# Reading a minibinder's interface with a MarR-type domain

The target is a MarR-type helix-turn-helix domain-containing protein from Aestuariivirga. Its binding site is mostly helical and mixes hydrophobic side chains with charged and polar ones.

Target sequence: MKYTRLRQAIAEAERKHGLHELDHVMRELLHDIAQACMNNERLRVTHLAKESTHGTFPTLNARLKKLVEGGWIERKDDEQDKRSVILEVTPKTIDAFTMISTALETQ

The starting design is a 72-residue minibinder that meets this site mainly through its second helix.

Starting sequence: MSEFEEILEEAERRDARLLARAEEGLEEAKERYKDNPKEYKDFEESIRSAELGFEFRYRRLARRIERAEEEQ

Predicted starting complex, target first:
């Protein structure tokens, strides 16, 4: 596999979906949320703050708000436990990650 | 085993092989980008994004197969 062609294909896929606009901290937060979705986990903000390089609780909330505003995730209240926040990735996020997967397949 | 199980196993093996090839590319890049560690981090992030993309696609395929089996 030629590294240069792979990096170019990945970079193009990331630009098309806007992933290049997320810095490393935002990208890793998005990855952790996506992983929780794959595990069918009810993801609480305090768990992210506890485990994390994601910063303090106010900083984490600001980053989550930016991910919501960018269309990467949605916040949903848990009607059975109002103290829980359910975080889910959007189709935009899934499409973006799948496009990068496709870049690997074509190389 | 069933035809459906074979389809899922083939998808999983293909995805694992593609990720392994990407990791080999990362090892090659270590020499190219040893003076620019940001490029390493960018590539590692891209690999994790691709892994999640494969997992979402695998989950979608598995759910489609599960529904098809229930309708039989």
């Amino acid at each position: 596999m030629k590294y240069t062609r792979l990096r170019q294909a990945i970079a193009e896929a990331e630009r098309k979906h806007g992933l290049h606009e997320l810095d490393h901290v935002m990208r890793e937060l998005l990855h952790d949320i996506a992983q929780a979705c794959m595990n069918n986990e009810r993801l609480r903000v305090t768990h992210l703050a506890k485990e994390s390089t994601h910063g303090t609780f106010p900083t984490l909330n600001a980053r989550l708000k930016k991910l919501v505003e960018g269309g990467w995730i949605e916040r949903k209240d848990d009607e059975q436990d109002k103290r829980s926040v359910i975080l889910e990735v959007t189709p935009k996020t899934i499409d973006a990650f799948t496009m990068i997967s496709t870049a690997l397949e074509t190389q | 085993m069933s035809e459906f199980e074979e389809i899922l196993e083939e998808a999983e093996r293909r995805d694992a092989r593609l990720l392994a090839r990407a990791e080999e590319g990362l090892e090659e890049a270590k020499e190219r980008y040893k003076d620019n560690p940001k490029e390493y981090k960018d590539f590692e992030e891209s690999i994790r994004s691709a892994e999640l993309g494969f997992e979402f696609r695998y989950r979608r395929l598995a759910r489609r197969i599960e529904r098809a089996e229930e309708e039989q």

All structures and binding changes here are computed predictions, not measurements. Each variant is made from, and compared with, the best design so far, called the reference. Changes are always in the binder.

## Helix 2 opposite target residues H24 to M38

Would you expect R48Y to destabilise the complex?

Result: No, predicted stability stays about the same. R48 forms salt bridges with target E28 and D32 and rests against H31. Tyrosine gives up the bridges but keeps the H31 contact and hydrogen-bonds to target Q35, which may compensate. The starting design remains the reference.

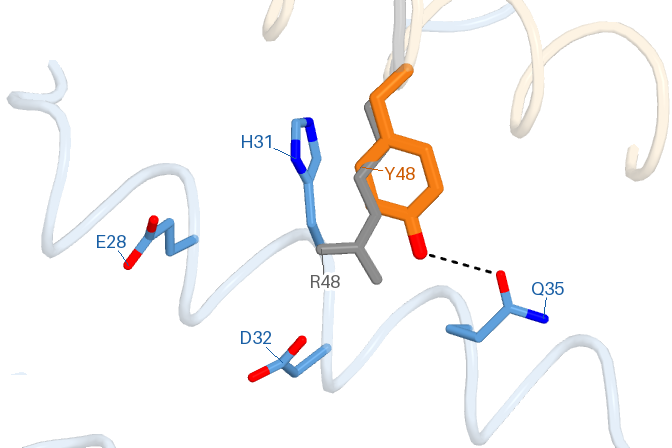
R48Y beside target E28, H31, D32 and Q35, with the old side chain gray, the new one orange and target residues blue. These views use one predicted model apiece and draw its polar contacts as dashes; the discussion ignores those that don't recur across predictions.

Is L52V affinity-enhancing, affinity-reducing or neutral?

Result: Affinity-enhancing, by prediction. L52 lies against target H31, A34, Q35 and F97, while the shorter valine reaches only Q35 and F97. Elsewhere, binder S46 and R32 gain hydrogen bonds to target R7 and Y3, though binder R59 loses one to the C37 backbone. A compact side chain may let the helix settle more comfortably. L52V is carried forward in the new reference.

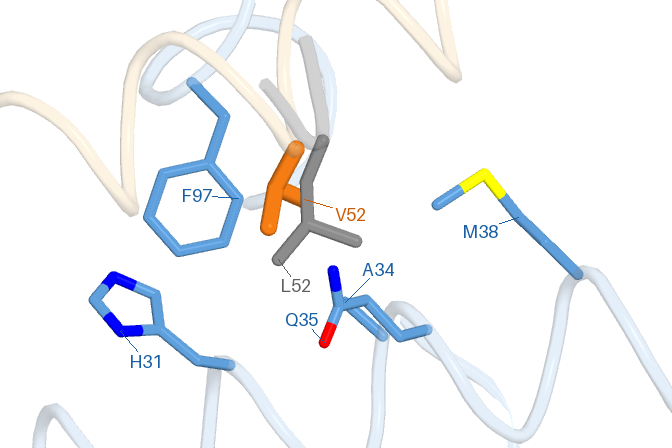
L52V with target H31, A34, Q35, M38 and F97.

Does E45W gain or lose affinity relative to the reference?

Result: It loses predicted affinity. E45 hydrogen-bonds to target H24 and touches R27, although it sits near the like-charged E28. Tryptophan leaves H24 for target L19, R27 and F97, bonding to the R27 backbone, while binder S49 loses its hydrogen bond to R27. The large ring probably disrupts a useful polar network, and the change is dropped.

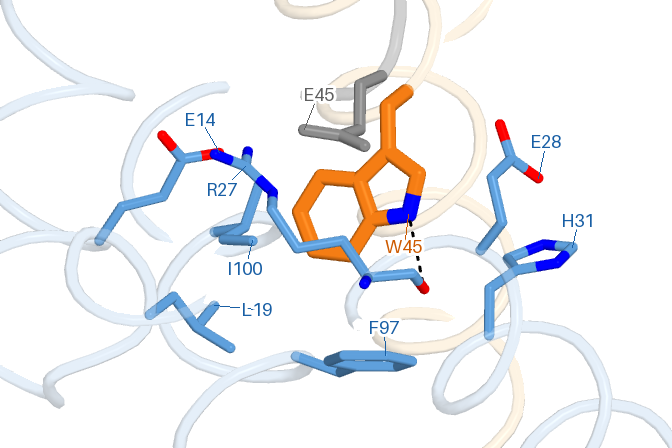
E45W with target E14, L19, R27, E28, H31, F97 and I100.

Is it true that K41A leaves binding unaffected?

Result: Yes, modelled binding is essentially unchanged. K41 leans on target H24, whereas alanine has no lasting contact with the target. The lysine's contribution therefore seems small, and the reference stands.

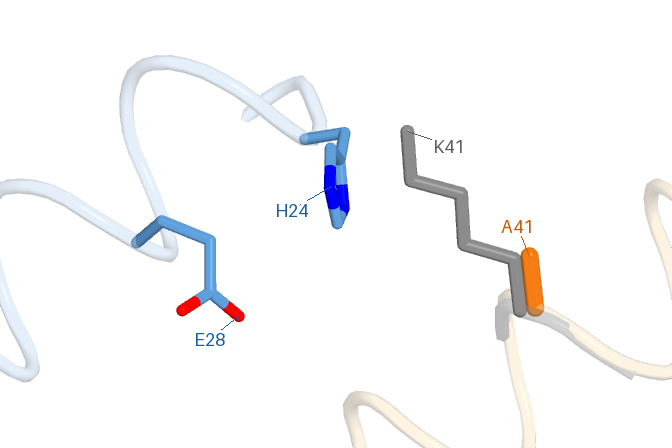
K41A near target H24 and E28.

Does R59N make this a better or a worse binder?

Result: Neither, as the two are predicted to be comparable. Near the far end of helix 2, R59 lies against target M38 and hydrogen-bonds to its backbone. The shorter, still polar asparagine only grazes M38, suggesting that neither the bond nor the positive charge is essential. The reference keeps R59.

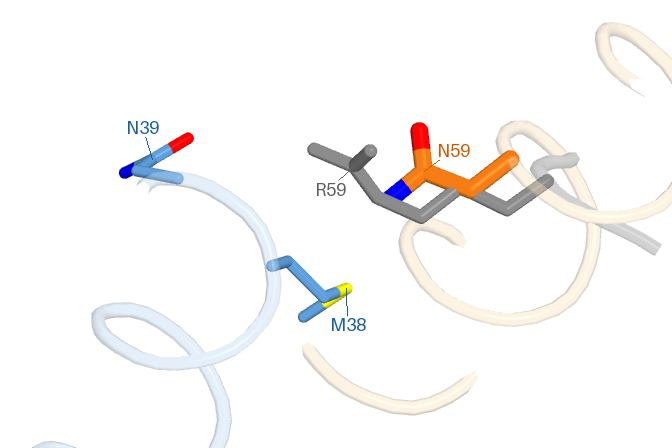
R59N near target M38 and N39.

Would you expect V52Y to destabilise the complex?

Result: Yes, the complex is predicted to be less stable. Tyrosine extends valine's contacts with target Q35 and F97 to H31, A34 and M38, and hydrogen-bonds to Q35 and the H31 backbone. However, binder R32 and S46 lose the hydrogen bonds they gained with L52V. Since valine outperforms both leucine and tyrosine, bulk here may compromise the fit elsewhere. V52 stays.

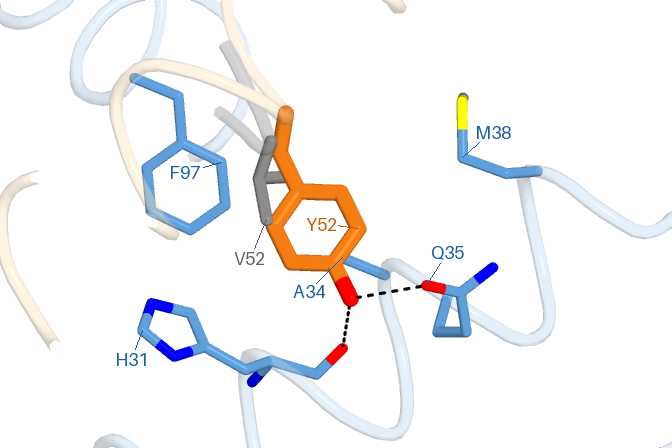
V52Y with target H31, A34, Q35, M38 and F97.

## The flanks and far end of helix 2

How would you classify R57D: affinity-enhancing, affinity-reducing or neutral?

Result: Affinity-reducing in the model. R57 touches target T98 and forms a salt bridge with E105. Aspartate keeps the T98 contact but replaces a complementary charge with a like one. Binder R17 picks up a bridge to E105, apparently without making up the loss, so R57 is retained.

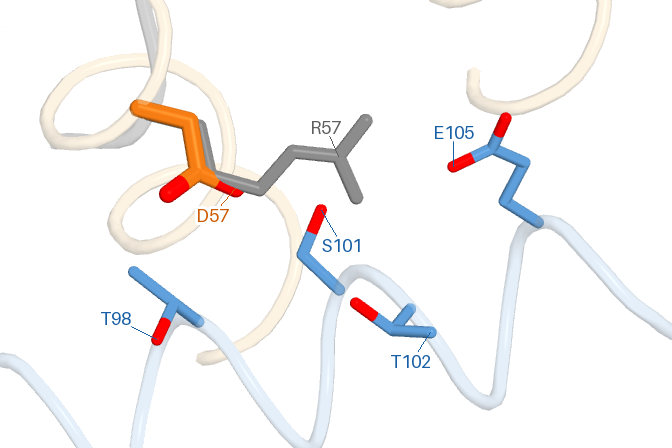
R57D with target T98, S101, T102 and E105.

Does S46M lose or gain affinity against the reference?

Result: It gains predicted affinity. S46 hydrogen-bonds to target R7 and E14 and touches I10. Methionine trades those bonds for packing along R7, I10, A11 and E14, and binder D42 gains a salt bridge with R7. The flexible, nonpolar chain probably covers this stretch of target helix better than serine can. S46M joins L52V in the new reference.

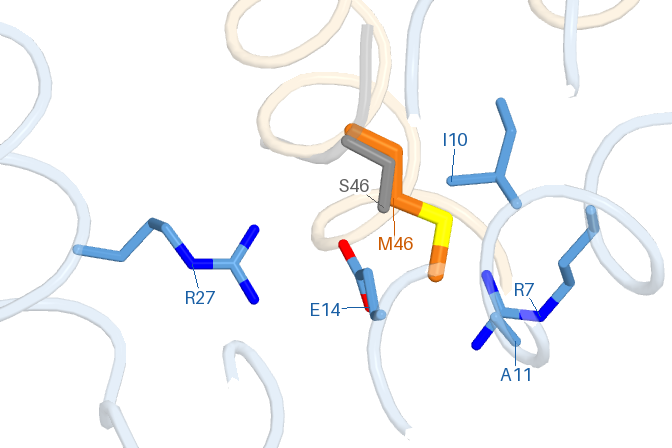
S46M with target R7, I10, A11, E14 and R27.

Is it true that F54I has no effect on binding?

Result: No, binding is expected to drop. F54 lies over target S101 and L104 and makes a backbone hydrogen bond with S101. Isoleucine holds only L104, and binder R14 loses its salt bridge with target E105. The broad ring seems to suit this surface better than a branched chain, so F54 stays.

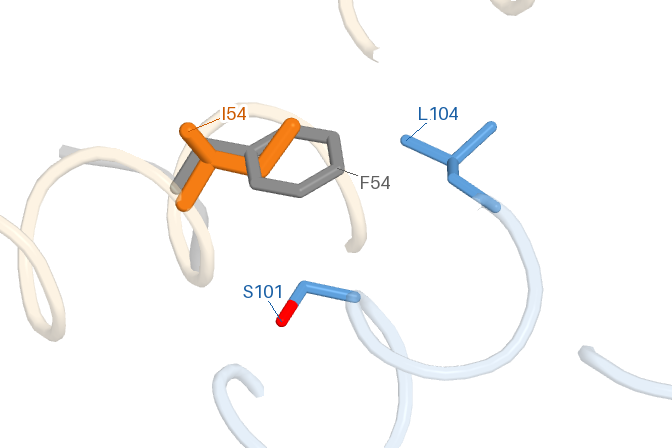
F54I beside target S101 and L104.

Is the F56L variant a better or a worse binder?

Result: A worse binder, by prediction. F56 fills a hydrophobic patch formed by target A34, M38, V89, I94 and F97. Leucine no longer reaches A34 or V89, and no other contacts change. Underfilling the patch is the likely cost, and the change is discarded.

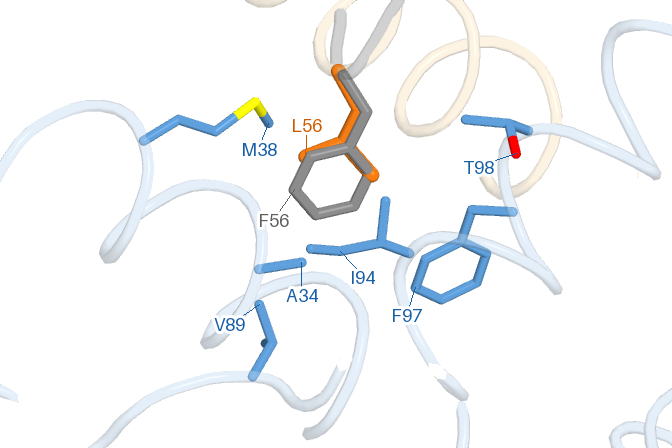
F56L among target A34, M38, V89, I94, F97 and T98.

Would you expect R59F to destabilise the complex?

Result: Yes, the predicted complex is far worse. Phenylalanine cannot make arginine's side-chain hydrogen bond to the target M38 backbone, yet the much-reduced contact in R59N is tolerated. A bulky nonpolar group may itself be the problem, but this variant has no reliably placed structure in which to check. R59 stays.

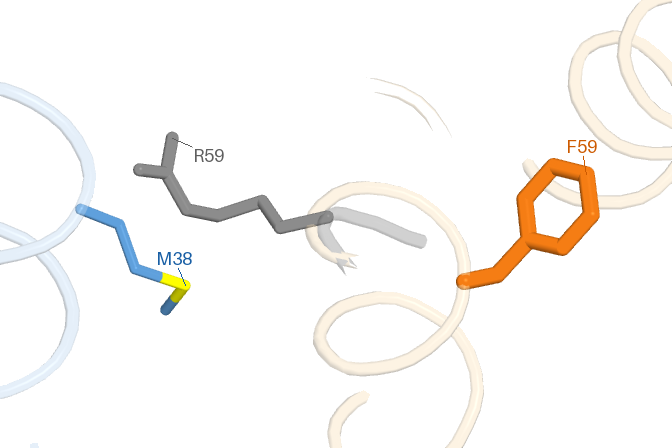
R59F near target M38, overlaid on the reference's pose.

## Helix 1 and the helix 2 positions near it

Does L18A enhance affinity, reduce it or count as neutral?

Result: It is predicted to be neutral. L18, on helix 1, touches target L104 and E105. Alanine keeps only E105, while binder R21 gains a hydrogen bond to the E105 backbone. Leucine's extra packing appears dispensable, and the reference is unchanged.

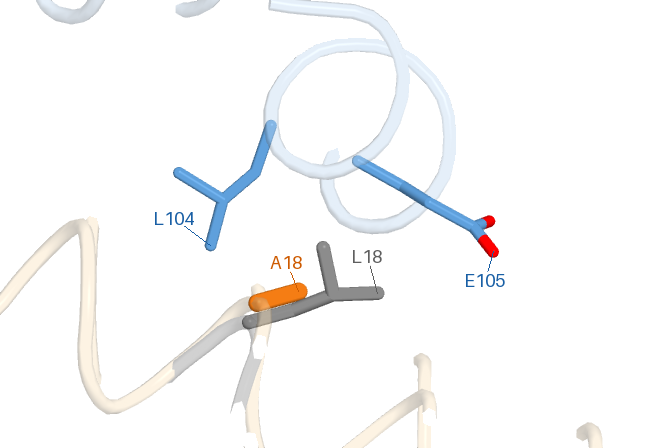
L18A beside target L104 and E105.

Relative to the reference, does A50L gain or lose affinity?

Result: It loses affinity in the model. A50, on helix 2, sits against target L104 and makes a backbone hydrogen bond with S101. Leucine keeps both and reaches target I10 and I100, but binder S49 loses contact with I100 and binder R48 loses its hydrogen bond to Q35. The larger side chain probably crowds a close fit, so A50 stays.

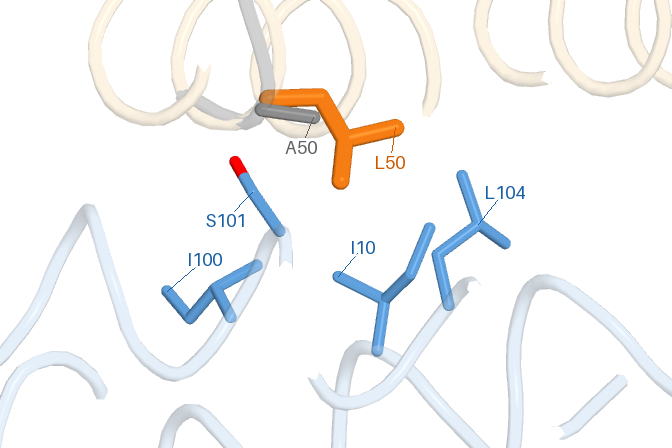
A50L with target I10, I100, S101 and L104.

Is it true that R21A leaves binding as it is?

Result: Yes, predicted binding is about the same. R21, on helix 1, merely brushes target K2 and Q107, and alanine still brushes K2. There seems to be little to lose at this edge, and the reference stands.

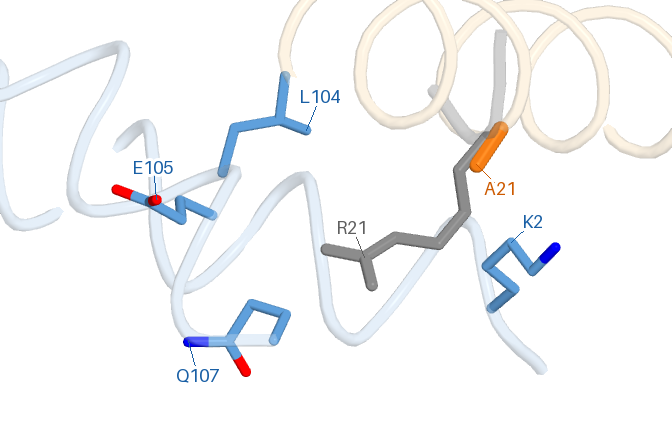
R21A near target K2, L104, E105 and Q107.

Does A50E give a better or a worse binder?

Result: A far worse binder, by prediction. The model cannot place this variant with confidence, so its contacts are unknown. Alanine sits tightly against target S101 and L104, with I10 and I100 nearby. Glutamate would plausibly add the crowding suspected for leucine and also bury a charge among hydrophobic residues. The change is dropped.

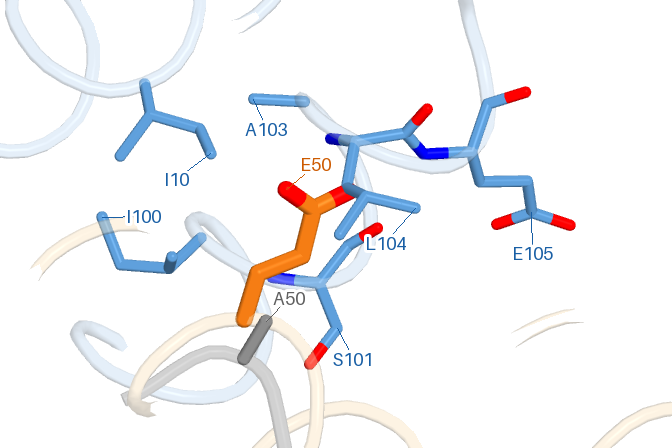
A50E overlaid on the reference's pose, with target I10, I100, S101, A103, L104 and E105.

Would you expect E24A to destabilise the complex?

Result: No, computed stability stays about level. Neither glutamate nor alanine at this helix 1 position holds a persistent contact with the target, which probably explains the indifference. The reference keeps E24.

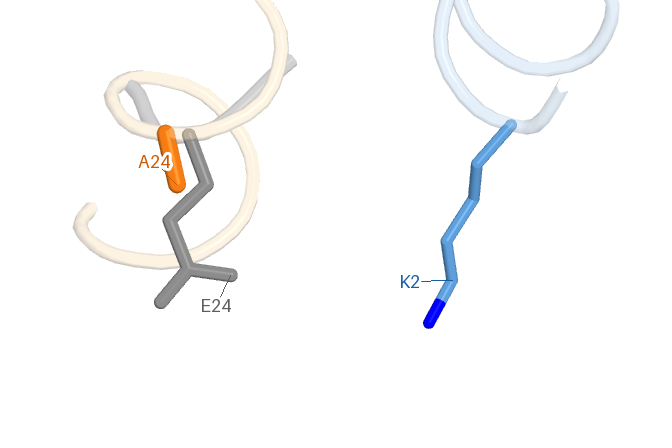
E24A near target K2.

Would you class R59L as affinity-enhancing, affinity-reducing or neutral?

Result: Strongly affinity-reducing, by prediction. Leucine replaces the arginine that bonds to the target M38 backbone, and no dependable binding geometry emerges. With asparagine tolerated and both phenylalanine and leucine heavily penalised, the position appears to need polarity, though the contacts do not show why. R59 is retained.

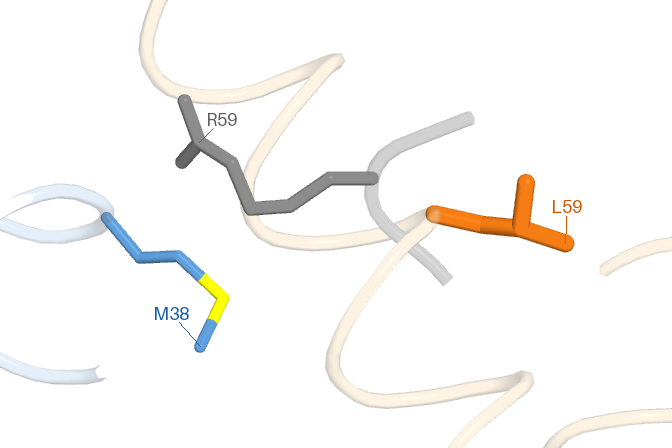
R59L near target M38, overlaid on the reference's pose.

Does Y40P lose or gain affinity?

Result: Neither, according to the model. Y40 only skims target Y3, and proline has no stable target contact. Nearby interactions reshuffle: binder D42 loses its bridge to target R7, while binder R32 gains a hydrogen bond to T4. Proline often disrupts helices but may be tolerated this close to the start of helix 2. The reference stands.

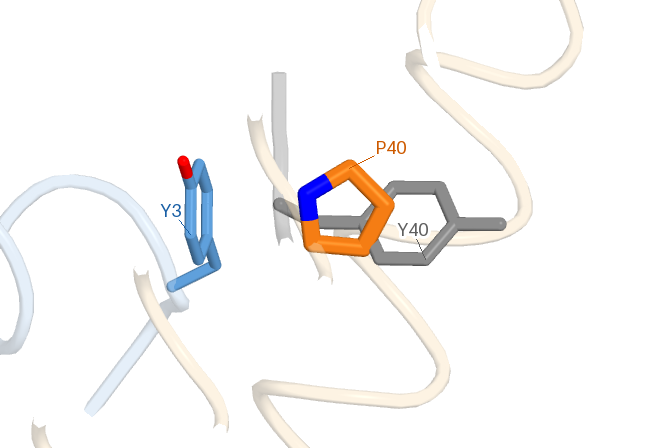
Y40P near target Y3.

## The interface as a whole

The best design carries L52V and S46M. Its predicted binding is far better than that of the starting design, and its interface is modelled with confidence.

Final sequence: MSEFEEILEEAERRDARLLARAEEGLEEAKERYKDNPKEYKDFEEMIRSAEVGFEFRYRRLARRIERAEEEQ

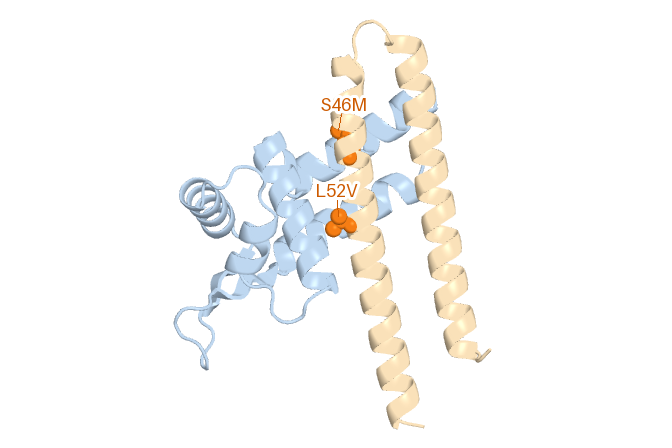
The final complex, with the target pale blue, the binder pale orange and the side chains that differ from the start as orange spheres.

The predictions favor a binder whose second helix carries the interface, with hydrophobic side chains sized to each spot. Methionine at binder position 46 covers target R7 to E14. Phenylalanine at 54 lies over target S101 and L104, and phenylalanine at 56 fills the patch around V89, I94 and F97. Smaller aliphatic replacements for either ring lower predicted affinity. Positions 50 and 52 instead favor compact residues, alanine and valine, even though larger ones touch more of the target.

Around this core, the predictions favor glutamate at binder position 45 beside target H24 and R27, arginine at 57 opposite target E105, and a polar residue at 59. Binder positions 18, 21, 24, 40, 41 and 48 tolerate the changes tried. The things to avoid are bulk at 45, 50 or 52, negative charge at 57 and especially at 50, and a large hydrophobic side chain at 59.